An arginine on a helix of CutA, a bacterial divalent-cation tolerance protein, marks the site for this antibody Fv. Nearby lie the target's N-terminus, a partly hydrophobic loop and several glutamates.

Target sequence: MTVEPEILVLSTTPTRAEAERLGRLLVDKKLVACVNIIPQITSIFLWEDSVATEEEVLLLMKSTMGRFDDIEKLIKEHHSYSVPEIIATPILKGSREYLSWIHEVTSRTS

Starting Fv: VH: QVQLVQSGAEVRKPGASVKVSCKASGDSISFSLISWVRQAPGQGLEWMGSIIPVLGETAYAQKFQGRVTITADESTSTAYMELSSLRSEDTAIYYCARGTSWLWAFLSWGKGTLVTVSS VL: DIQMTQSPSTLSASIGDRVTITCRASEGIKDWLAWYQQKPGKAPKLLIYKASKLQSGAPSRFSGSGSGTDFTLTISSLQPDDFATYYCQQDLTNPLTFGGGTKLEIK

Predicted complex (target, then binder):
Amino acid sequence: MTVEPEILVLSTTPTRAEAERLGRLLVDKKLVACVNIIPQITSIFLWEDSVATEEEVLLLMKSTMGRFDDIEKLIKEHHSYSVPEIIATPILKGSREYLSWIHEVTSRTS
Amino acid sequence: QVQLVQSGAEVRKPGASVKVSCKASGDSISFSLISWVRQAPGQGLEWMGSIIPVLGETAYAQKFQGRVTITADESTSTAYMELSSLRSEDTAIYYCARGTSWLWAFLSWGKGTLVTVSS
Amino acid sequence: DIQMTQSPSTLSASIGDRVTITCRASEGIKDWLAWYQQKPGKAPKLLIYKASKLQSGAPSRFSGSGSGTDFTLTISSLQPDDFATYYCQQDLTNPLTFGGGTKLEIK
Repeated sequence: MTVEPEILVLSTTPTRAEAERLGRLLVDKKLVACVNIIPQITSIFLWEDSVATEEEVLLLMKSTMGRFDDIEKLIKEHHSYSVPEIIATPILKGSREYLSWIHEVTSRTS
Repeated sequence: QVQLVQSGAEVRKPGASVKVSCKASGDSISFSLISWVRQAPGQGLEWMGSIIPVLGETAYAQKFQGRVTITADESTSTAYMELSSLRSEDTAIYYCARGTSWLWAFLSWGKGTLVTVSS
Repeated sequence: DIQMTQSPSTLSASIGDRVTITCRASEGIKDWLAWYQQKPGKAPKLLIYKASKLQSGAPSRFSGSGSGTDFTLTISSLQPDDFATYYCQQDLTNPLTFGGGTKLEIK
């Protein structure tokens, strides 16, 4: 057991089918304890000096800091985008049972 | 492994205050539970209080409420414990100890700081 | 406050013995219990957390069991390095409380 914090990782995909495929794979490999999928978001961003607007799907992943590099590697390997969004923030507070569960799942080997 | 480095031994007279520091080398304490636990000579372990630095949340044992102040400086990864109105029975080794936001058991401990209160 | 009662307070045992130390909480604490080892002049060291989970670096001869109010630390085959004082601690709720300790001595 280490002192590494639990994290919320965000990523986007162009379609729900891709989000579901990535989510199942991440959970199956115990890289994340849970993925919530928000099926429709509007993304507004600068791309090649122009403002772009895209409809995307948001993945909210619950994991631990020590798993981030493996999460990133797996997403990059399976993502249709060449530069996928992958960011994390520490979970500031949560129920002790839920945070314990995140750690328990992500500490297992498949 | 993160080391917790505590300040050196202190000698105080009754009625004085003491402030002990605890620095986490090479790691942030922001999301940790940092606790202070004391041990009088030949005695057991007694929890005094804790802080979660990023939240500024403190808790104190009722026995020490009003006499102990626990603070943290996230920029230096250092926690502090100040005990006031010292009595001879406050003579003890004072440990800092580190848990997480959900596990309040102590994964690592400082080496302890001896505080001696004598007239 | 949750009182933690350890027994025995002192235990004499020989190298190779199976050793059992018990800890009772005054009210249910589920599995929010930790065990520590402390050698003279040194800080405590975490052995077991969540009643039964072995901490990294702790020898596999240590095991913890129990839930609710009754908990046990077991050393399957006592080694010379195991002569120390052992403390249980509940981490369900504040104030965090320790048992009175069990001093394990060589017979």

All structures are computed, and every effect on binding is a judgment drawn from how a model rates the interface, with nothing measured. Numbering is sequential along each chain. Binder residues carry VH or VL, and unlabelled residues belong to CutA.

At the start, VH Trp102, VH Trp104 and VL Trp32 pack against that arginine, Arg96, while VL Asp91 forms a salt bridge with it. VH CDR-H3 and VL residues in and beside CDR-L2 meet Met1, and the other VH loops reach Pro90, Leu92 and Lys93. Each candidate is built on, and compared with, the best design so far, called the reference.

## Candidate 1

VH Leu55Ala, VH Leu107Ala, VL Trp32Pro and VL Tyr49Asp together are predicted to weaken binding sharply. The original side chains pack on Lys93, Met1, Val3 and Arg96. The model cannot place the mutant reliably, so its contacts are unknown, but stripping hydrophobic surface from several parts of the interface is a plausible cause.

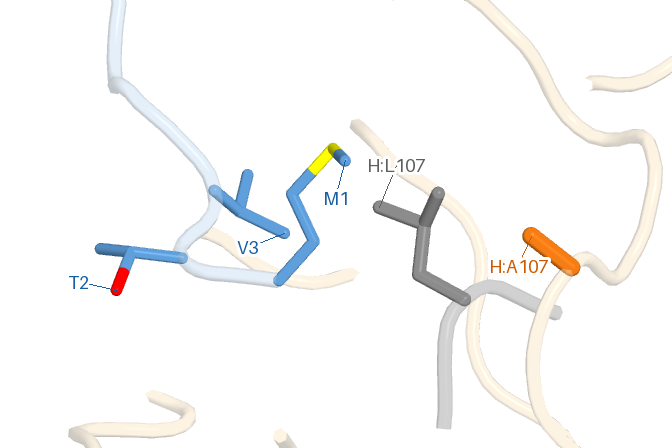
VH Leu107Ala beside Met1, Thr2 and Val3, with the old side chain gray, the new one orange and target residues blue. Each close-up shows one of several predicted models, with close polar atoms joined by dashes; the discussion ignores those that don't recur across predictions.

## Candidate 2

With VH Phe31Val and VL Gln55Asn, the design comes out behind in the prediction. The CDR-H1 phenylalanine rests on Pro90 and Leu92, whereas valine only grazes Pro5. Asparagine, a carbon shorter than glutamine, loses the hydrogen bond to the Met1 backbone. Both replacements seem to lack reach, and other packing on Leu92 and Val3 also disappears.

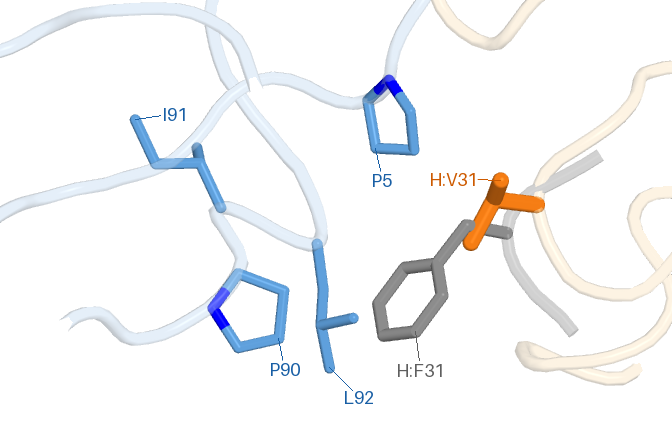
VH Phe31Val with Pro5, Pro90, Ile91 and Leu92.

## Candidate 3

VH Thr100Phe, VH Ser101Arg, VH Trp104Tyr and VH Leu107Asp, all in CDR-H3, give a design predicted to bind worse. Phenylalanine adds packing on the N-terminus, arginine reaches Glu6 and the backbone of Ile91 and Leu92, and tyrosine stays on Arg96. However, aspartate gives up Val3, and VH Trp102 loses its Glu6 hydrogen bond and Arg96 packing. These losses may outweigh the gains.

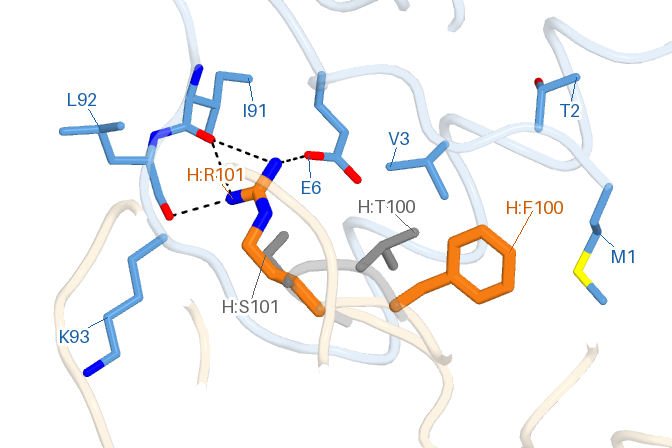
VH Ser101Arg and VH Thr100Phe with Met1, Val3, Glu6, Ile91 and Leu92.

## Candidate 4

VH Leu107Tyr and VL Ser56Asn are predicted to strengthen binding, and the pair becomes the reference. Tyrosine covers Met1 and Val3 as leucine does, but with a broader face, and asparagine preserves the hydrogen bond to the Met1 backbone. New hydrogen bonds join VH Ser101 to Glu6 and VH Trp102 to His103, although VH Arg98 leaves Val3. CDR-H3 may be better seated, but neither mutation can be credited alone.

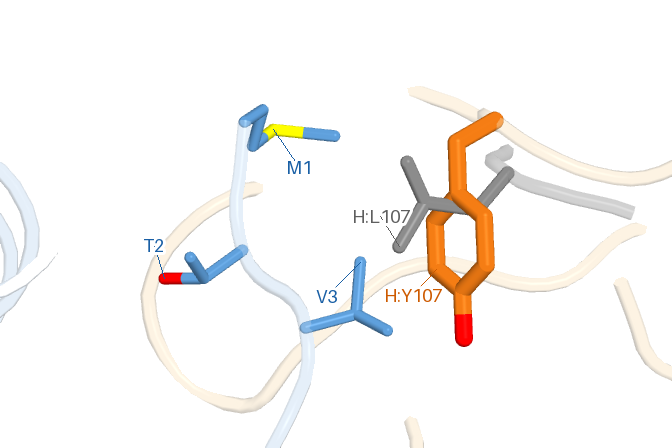
VH Leu107Tyr with Met1, Thr2 and Val3.

## Candidate 5

VL Tyr49Ile with VL Gln55Phe is expected to be a weaker binder. Isoleucine still packs on Met1, and phenylalanine reaches Val3 where glutamine now only brushes Met1. The cost appears to fall on the other chain: VH Phe31 leaves Pro90, VH Leu103 leaves Met1, and VH Ser101 loses its bond to Glu6.

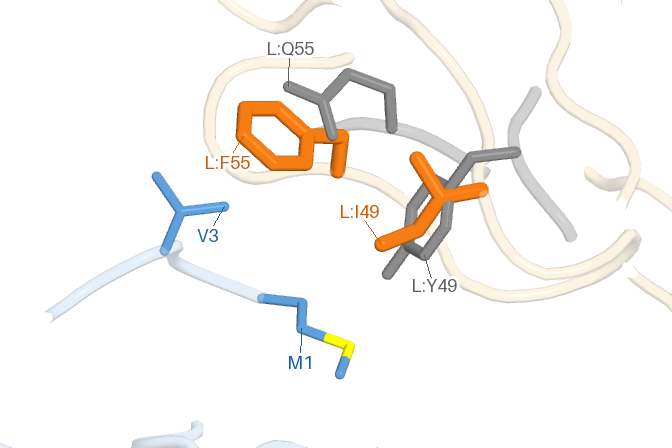
VL Gln55Phe and VL Tyr49Ile with Met1 and Val3.

## Candidate 6

VH Ser101Lys and VL Tyr49Trp come out ahead in the prediction and are carried forward. Serine offers Glu6 a hydrogen bond. Lysine makes a salt bridge there, hydrogen-bonds to the Ile91 backbone and packs on Leu92, using both its charged tip and its hydrocarbon stem. Tryptophan keeps the framework contact with Met1, while VL Asn56 loses its hydrogen bond. Lysine is the likelier contributor, though it is not tested alone.

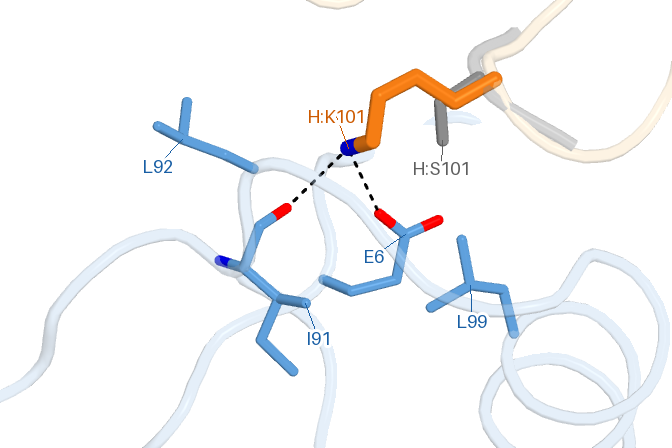
VH Ser101Lys with Glu6, Ile91, Leu92 and Leu99.

## Candidate 7

Combining VH Lys101Ala, VH Trp104Tyr, VL Trp49Tyr and VL Leu92Asp makes the design less likely to bind, by the model. Alanine surrenders the lysine's hold on Glu6, Ile91 and Leu92, and the VL aspartate no longer makes the backbone hydrogen bond to Arg96. The tyrosines retain packing on Arg96 and Met1. VH Trp102 trades its His103 bond for one to Glu6, apparently not enough to compensate.

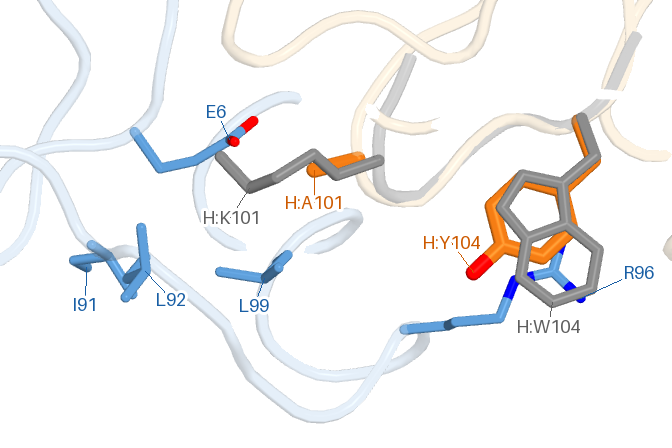
VH Lys101Ala and VH Trp104Tyr with Glu6, Ile91, Leu92 and Arg96.

## Candidate 8

For VH Leu55Ile, VH Leu103Arg, VL Trp49Phe and VL Gln55Leu, the prediction is weaker binding. Arginine and phenylalanine both stay on Met1, but the VL leucine finds no lasting partner and isoleucine largely lets go of Lys93. VH Phe31 and VH Lys101 also leave Leu92. A looser grip on this loop may matter more than a new salt bridge between VL Lys50 and Glu104.

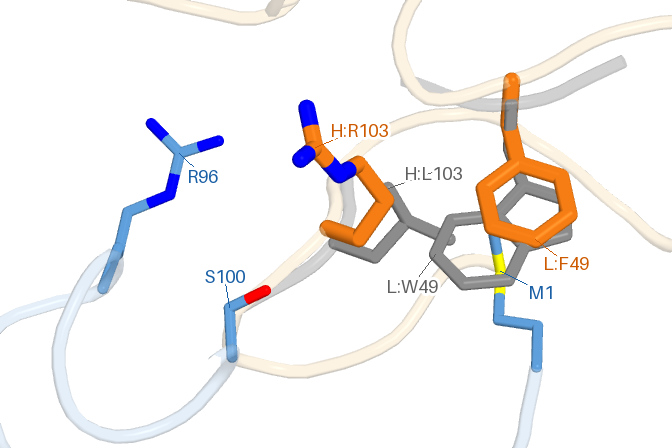
VH Leu103Arg and VL Trp49Phe with Met1, Arg96 and Ser100.

## Candidate 9

VH Phe31Trp plus VL Asp91Ser is predicted to bind far worse, and no dependable complex emerges. In the reference, phenylalanine fits against Pro5, Pro90 and Leu92, and aspartate holds Arg96 by a salt bridge and a backbone hydrogen bond. Serine cannot balance the arginine's charge, and tryptophan may crowd the prolines. Either could be responsible.

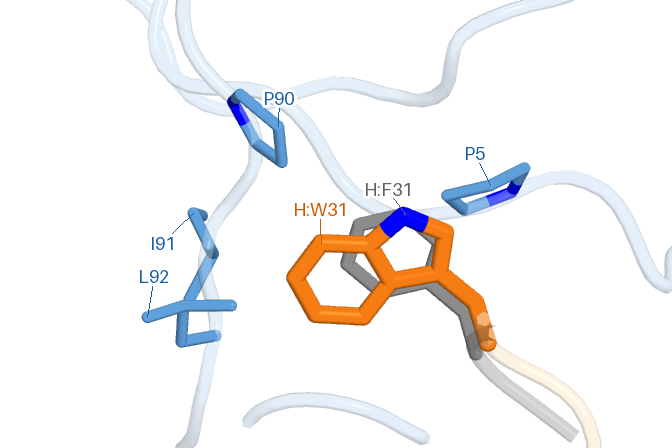
VH Phe31Trp laid onto the reference pose, with Pro5, Pro90, Ile91 and Leu92.

## Candidate 10

VH Trp104Arg, VH Tyr107Phe, VL Trp49Tyr and VL Leu92Lys fall behind the reference in the prediction. The new aromatic rings keep their N-terminal packing, and lysine retains the backbone hydrogen bond to Arg96. The new arginine still packs on Arg96, but puts a positive charge beside it where tryptophan offers a neutral face. Repulsion is a reasonable suspect.

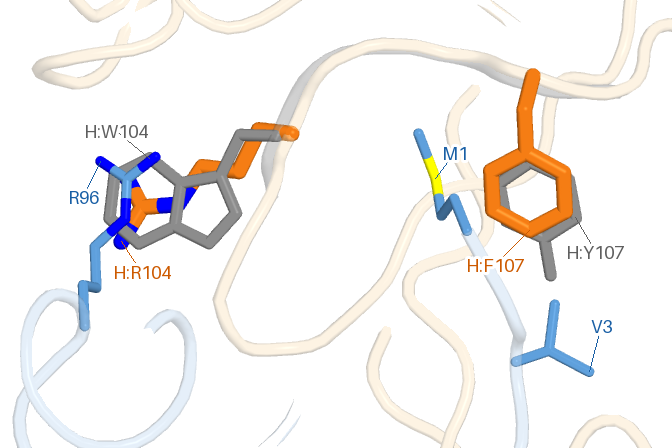
VH Tyr107Phe and VH Trp104Arg with Met1, Val3 and Arg96.

## Candidate 11

VH Leu55Trp and VH Thr100Tyr yield what is expected to be a much weaker binder. Tryptophan keeps the Lys93 contact and adds packing and a hydrogen bond at Leu92, while tyrosine stays on Val3. Yet VH Phe31 and VH Lys101 lose Leu92, and VH Leu103 loses Met1. The bulky rings may displace their neighbours.

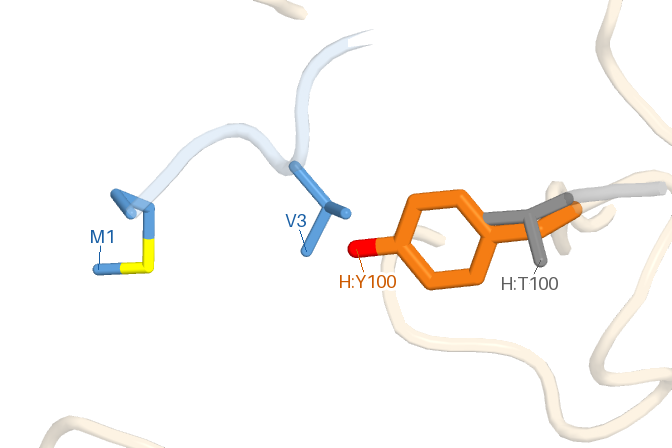
VH Thr100Tyr with Met1 and Val3.

## Candidate 12

With VH Ser28Thr, VL Leu33Phe, VL Leu92Asp and VL Asn94Asp, the design is predicted to bind better and becomes the reference. Of these positions, only VL 92 steadily touches CutA, and its backbone hydrogen bond to Arg96 is unchanged. VH Trp102 gains a bond to Glu6, while VH Phe31 leaves Leu92. The contacts do not really explain the gain. Negative charge near Arg96 might help, but candidate 7 also carries VL Leu92Asp and comes out behind.

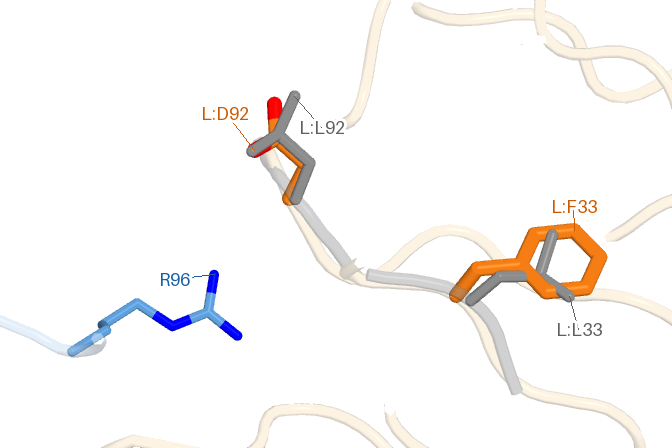
VL Leu92Asp and VL Leu33Phe with Arg96.

## Candidate 13

VH Leu103Tyr with VH Tyr107Phe is far less likely to bind, by the model. Both positions still pack on Met1, and phenylalanine keeps Val3. VH Arg98 takes over from VH Thr100 on Val3, and VH Trp102 loses its Glu6 bond. This suggests a shift in CDR-H3, though the changes look small for so large a drop.

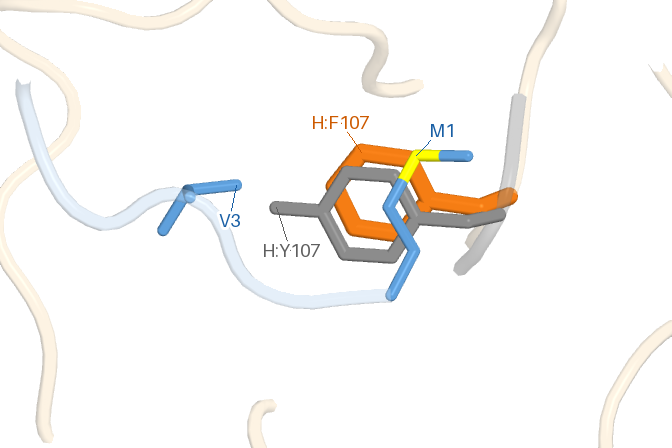
VH Tyr107Phe with Met1 and Val3.

## Candidate 14

VH Phe31Leu and VH Leu55Val are predicted to weaken binding. Leucine holds Pro5 but misses Pro90, and valine in CDR-H2 no longer reaches Lys93. Both mutations preserve hydrophobic character, so size and shape probably matter along this edge.

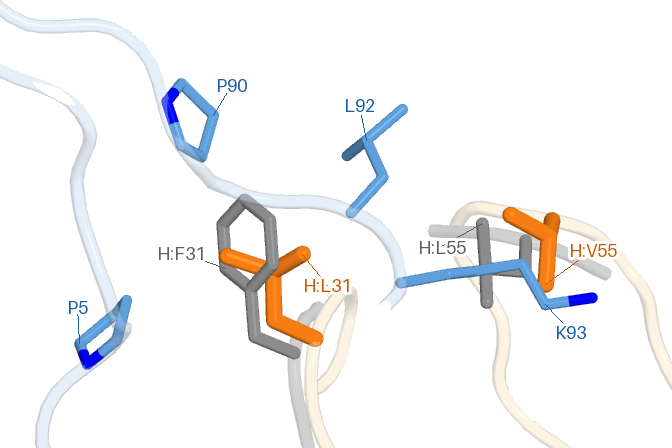
VH Phe31Leu and VH Leu55Val with Pro5, Pro90, Leu92 and Lys93.

## Candidate 15

VH Leu55Thr and VH Tyr107Arg come out far behind in the prediction. Threonine only skims Leu92 and Lys93, and arginine keeps Met1 but drops Val3. VH Leu103 and VL Trp49 also come off Met1, and VH Trp102 loses Glu6. A charged side chain may disrupt the hydrophobic cluster around the N-terminus.

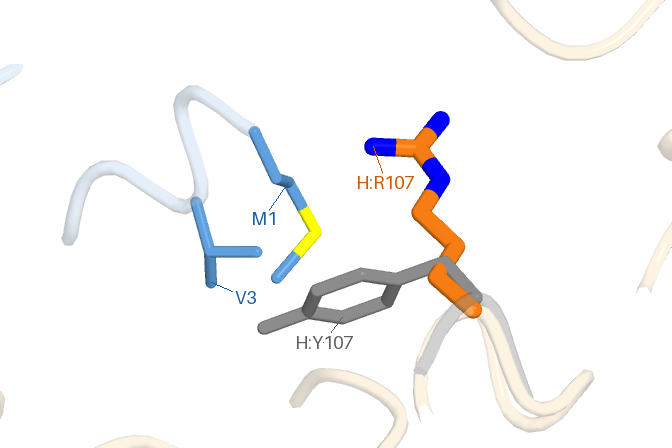
VH Tyr107Arg with Met1 and Val3.

## Candidate 16

VH Thr100Ile and VH Tyr107Phe are predicted to bind much worse. Isoleucine packs on Val3 as threonine does, but phenylalanine loses Val3 and scarcely meets Met1. VL Asp92 also loses its hydrogen bond to Arg96. Each mutation removes a hydroxyl, which may help position the loop, though the contacts show no bond from either group to CutA.

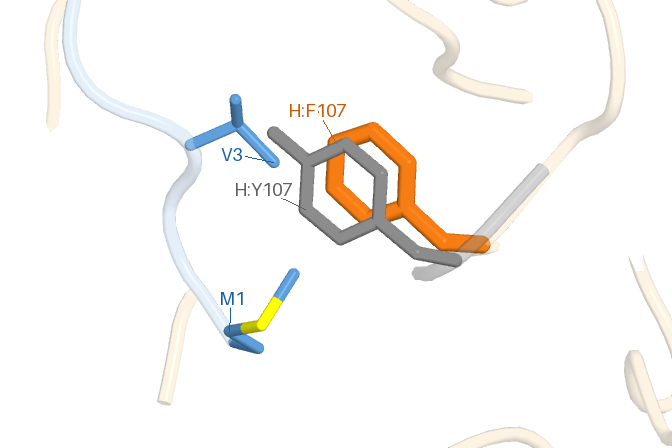
VH Tyr107Phe shown against Met1 and Val3.

## What CutA asks of a binder

The best design is candidate 12, with a confidently modelled interface and much stronger predicted binding than the start. It carries VH Ser28Thr, Ser101Lys and Leu107Tyr, and VL Leu33Phe, Tyr49Trp, Ser56Asn, Leu92Asp and Asn94Asp.

Final Fv: VH: QVQLVQSGAEVRKPGASVKVSCKASGDTISFSLISWVRQAPGQGLEWMGSIIPVLGETAYAQKFQGRVTITADESTSTAYMELSSLRSEDTAIYYCARGTKWLWAFYSWGKGTLVTVSS VL: DIQMTQSPSTLSASIGDRVTITCRASEGIKDWFAWYQQKPGKAPKLLIWKASKLQNGAPSRFSGSGSGTDFTLTISSLQPDDFATYYCQQDDTDPLTFGGGTKLEIK

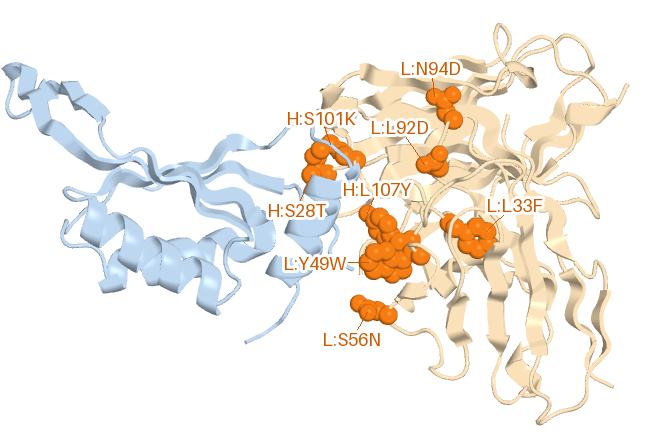
The final complex, with CutA pale blue, the Fv pale orange and side chains that differ from the start as orange spheres.

Because every candidate combines mutations, preferences at single positions are inferences. At Arg96, the predictions favor aromatic faces from VH Trp102, VH Trp104 and VL Trp32, a negative charge at VL 91, and a backbone hydrogen bond from VL 92. VH Trp102 also spans Leu99, Ser100, His103 and Glu6, though it is never varied. The salt bridges from VH Glu57 to Lys93 and VL Lys30 to Glu97 are likewise untested.

At Glu6, the predictions favor a long, positive side chain on VH 101. Lysine features in a gain, while arginine makes similar polar contacts in a candidate that falls behind. Met1 and Val3 suit a mostly hydrophobic cover of VH Tyr107, VH Leu103 and VL Trp49, with the small VH Thr100 alongside. The prolines and Lys93 are best matched by VH Phe31 and VH Leu55, since every candidate replacing either is predicted to bind worse.

The predictions argue against positive charge beside Arg96, a charged residue or phenylalanine in place of VH Tyr107, extra bulk at VH 100, and resizing VH 31 or VH 55. They favor new contacts that leave the existing hold on Met1, Val3 and Arg96 intact.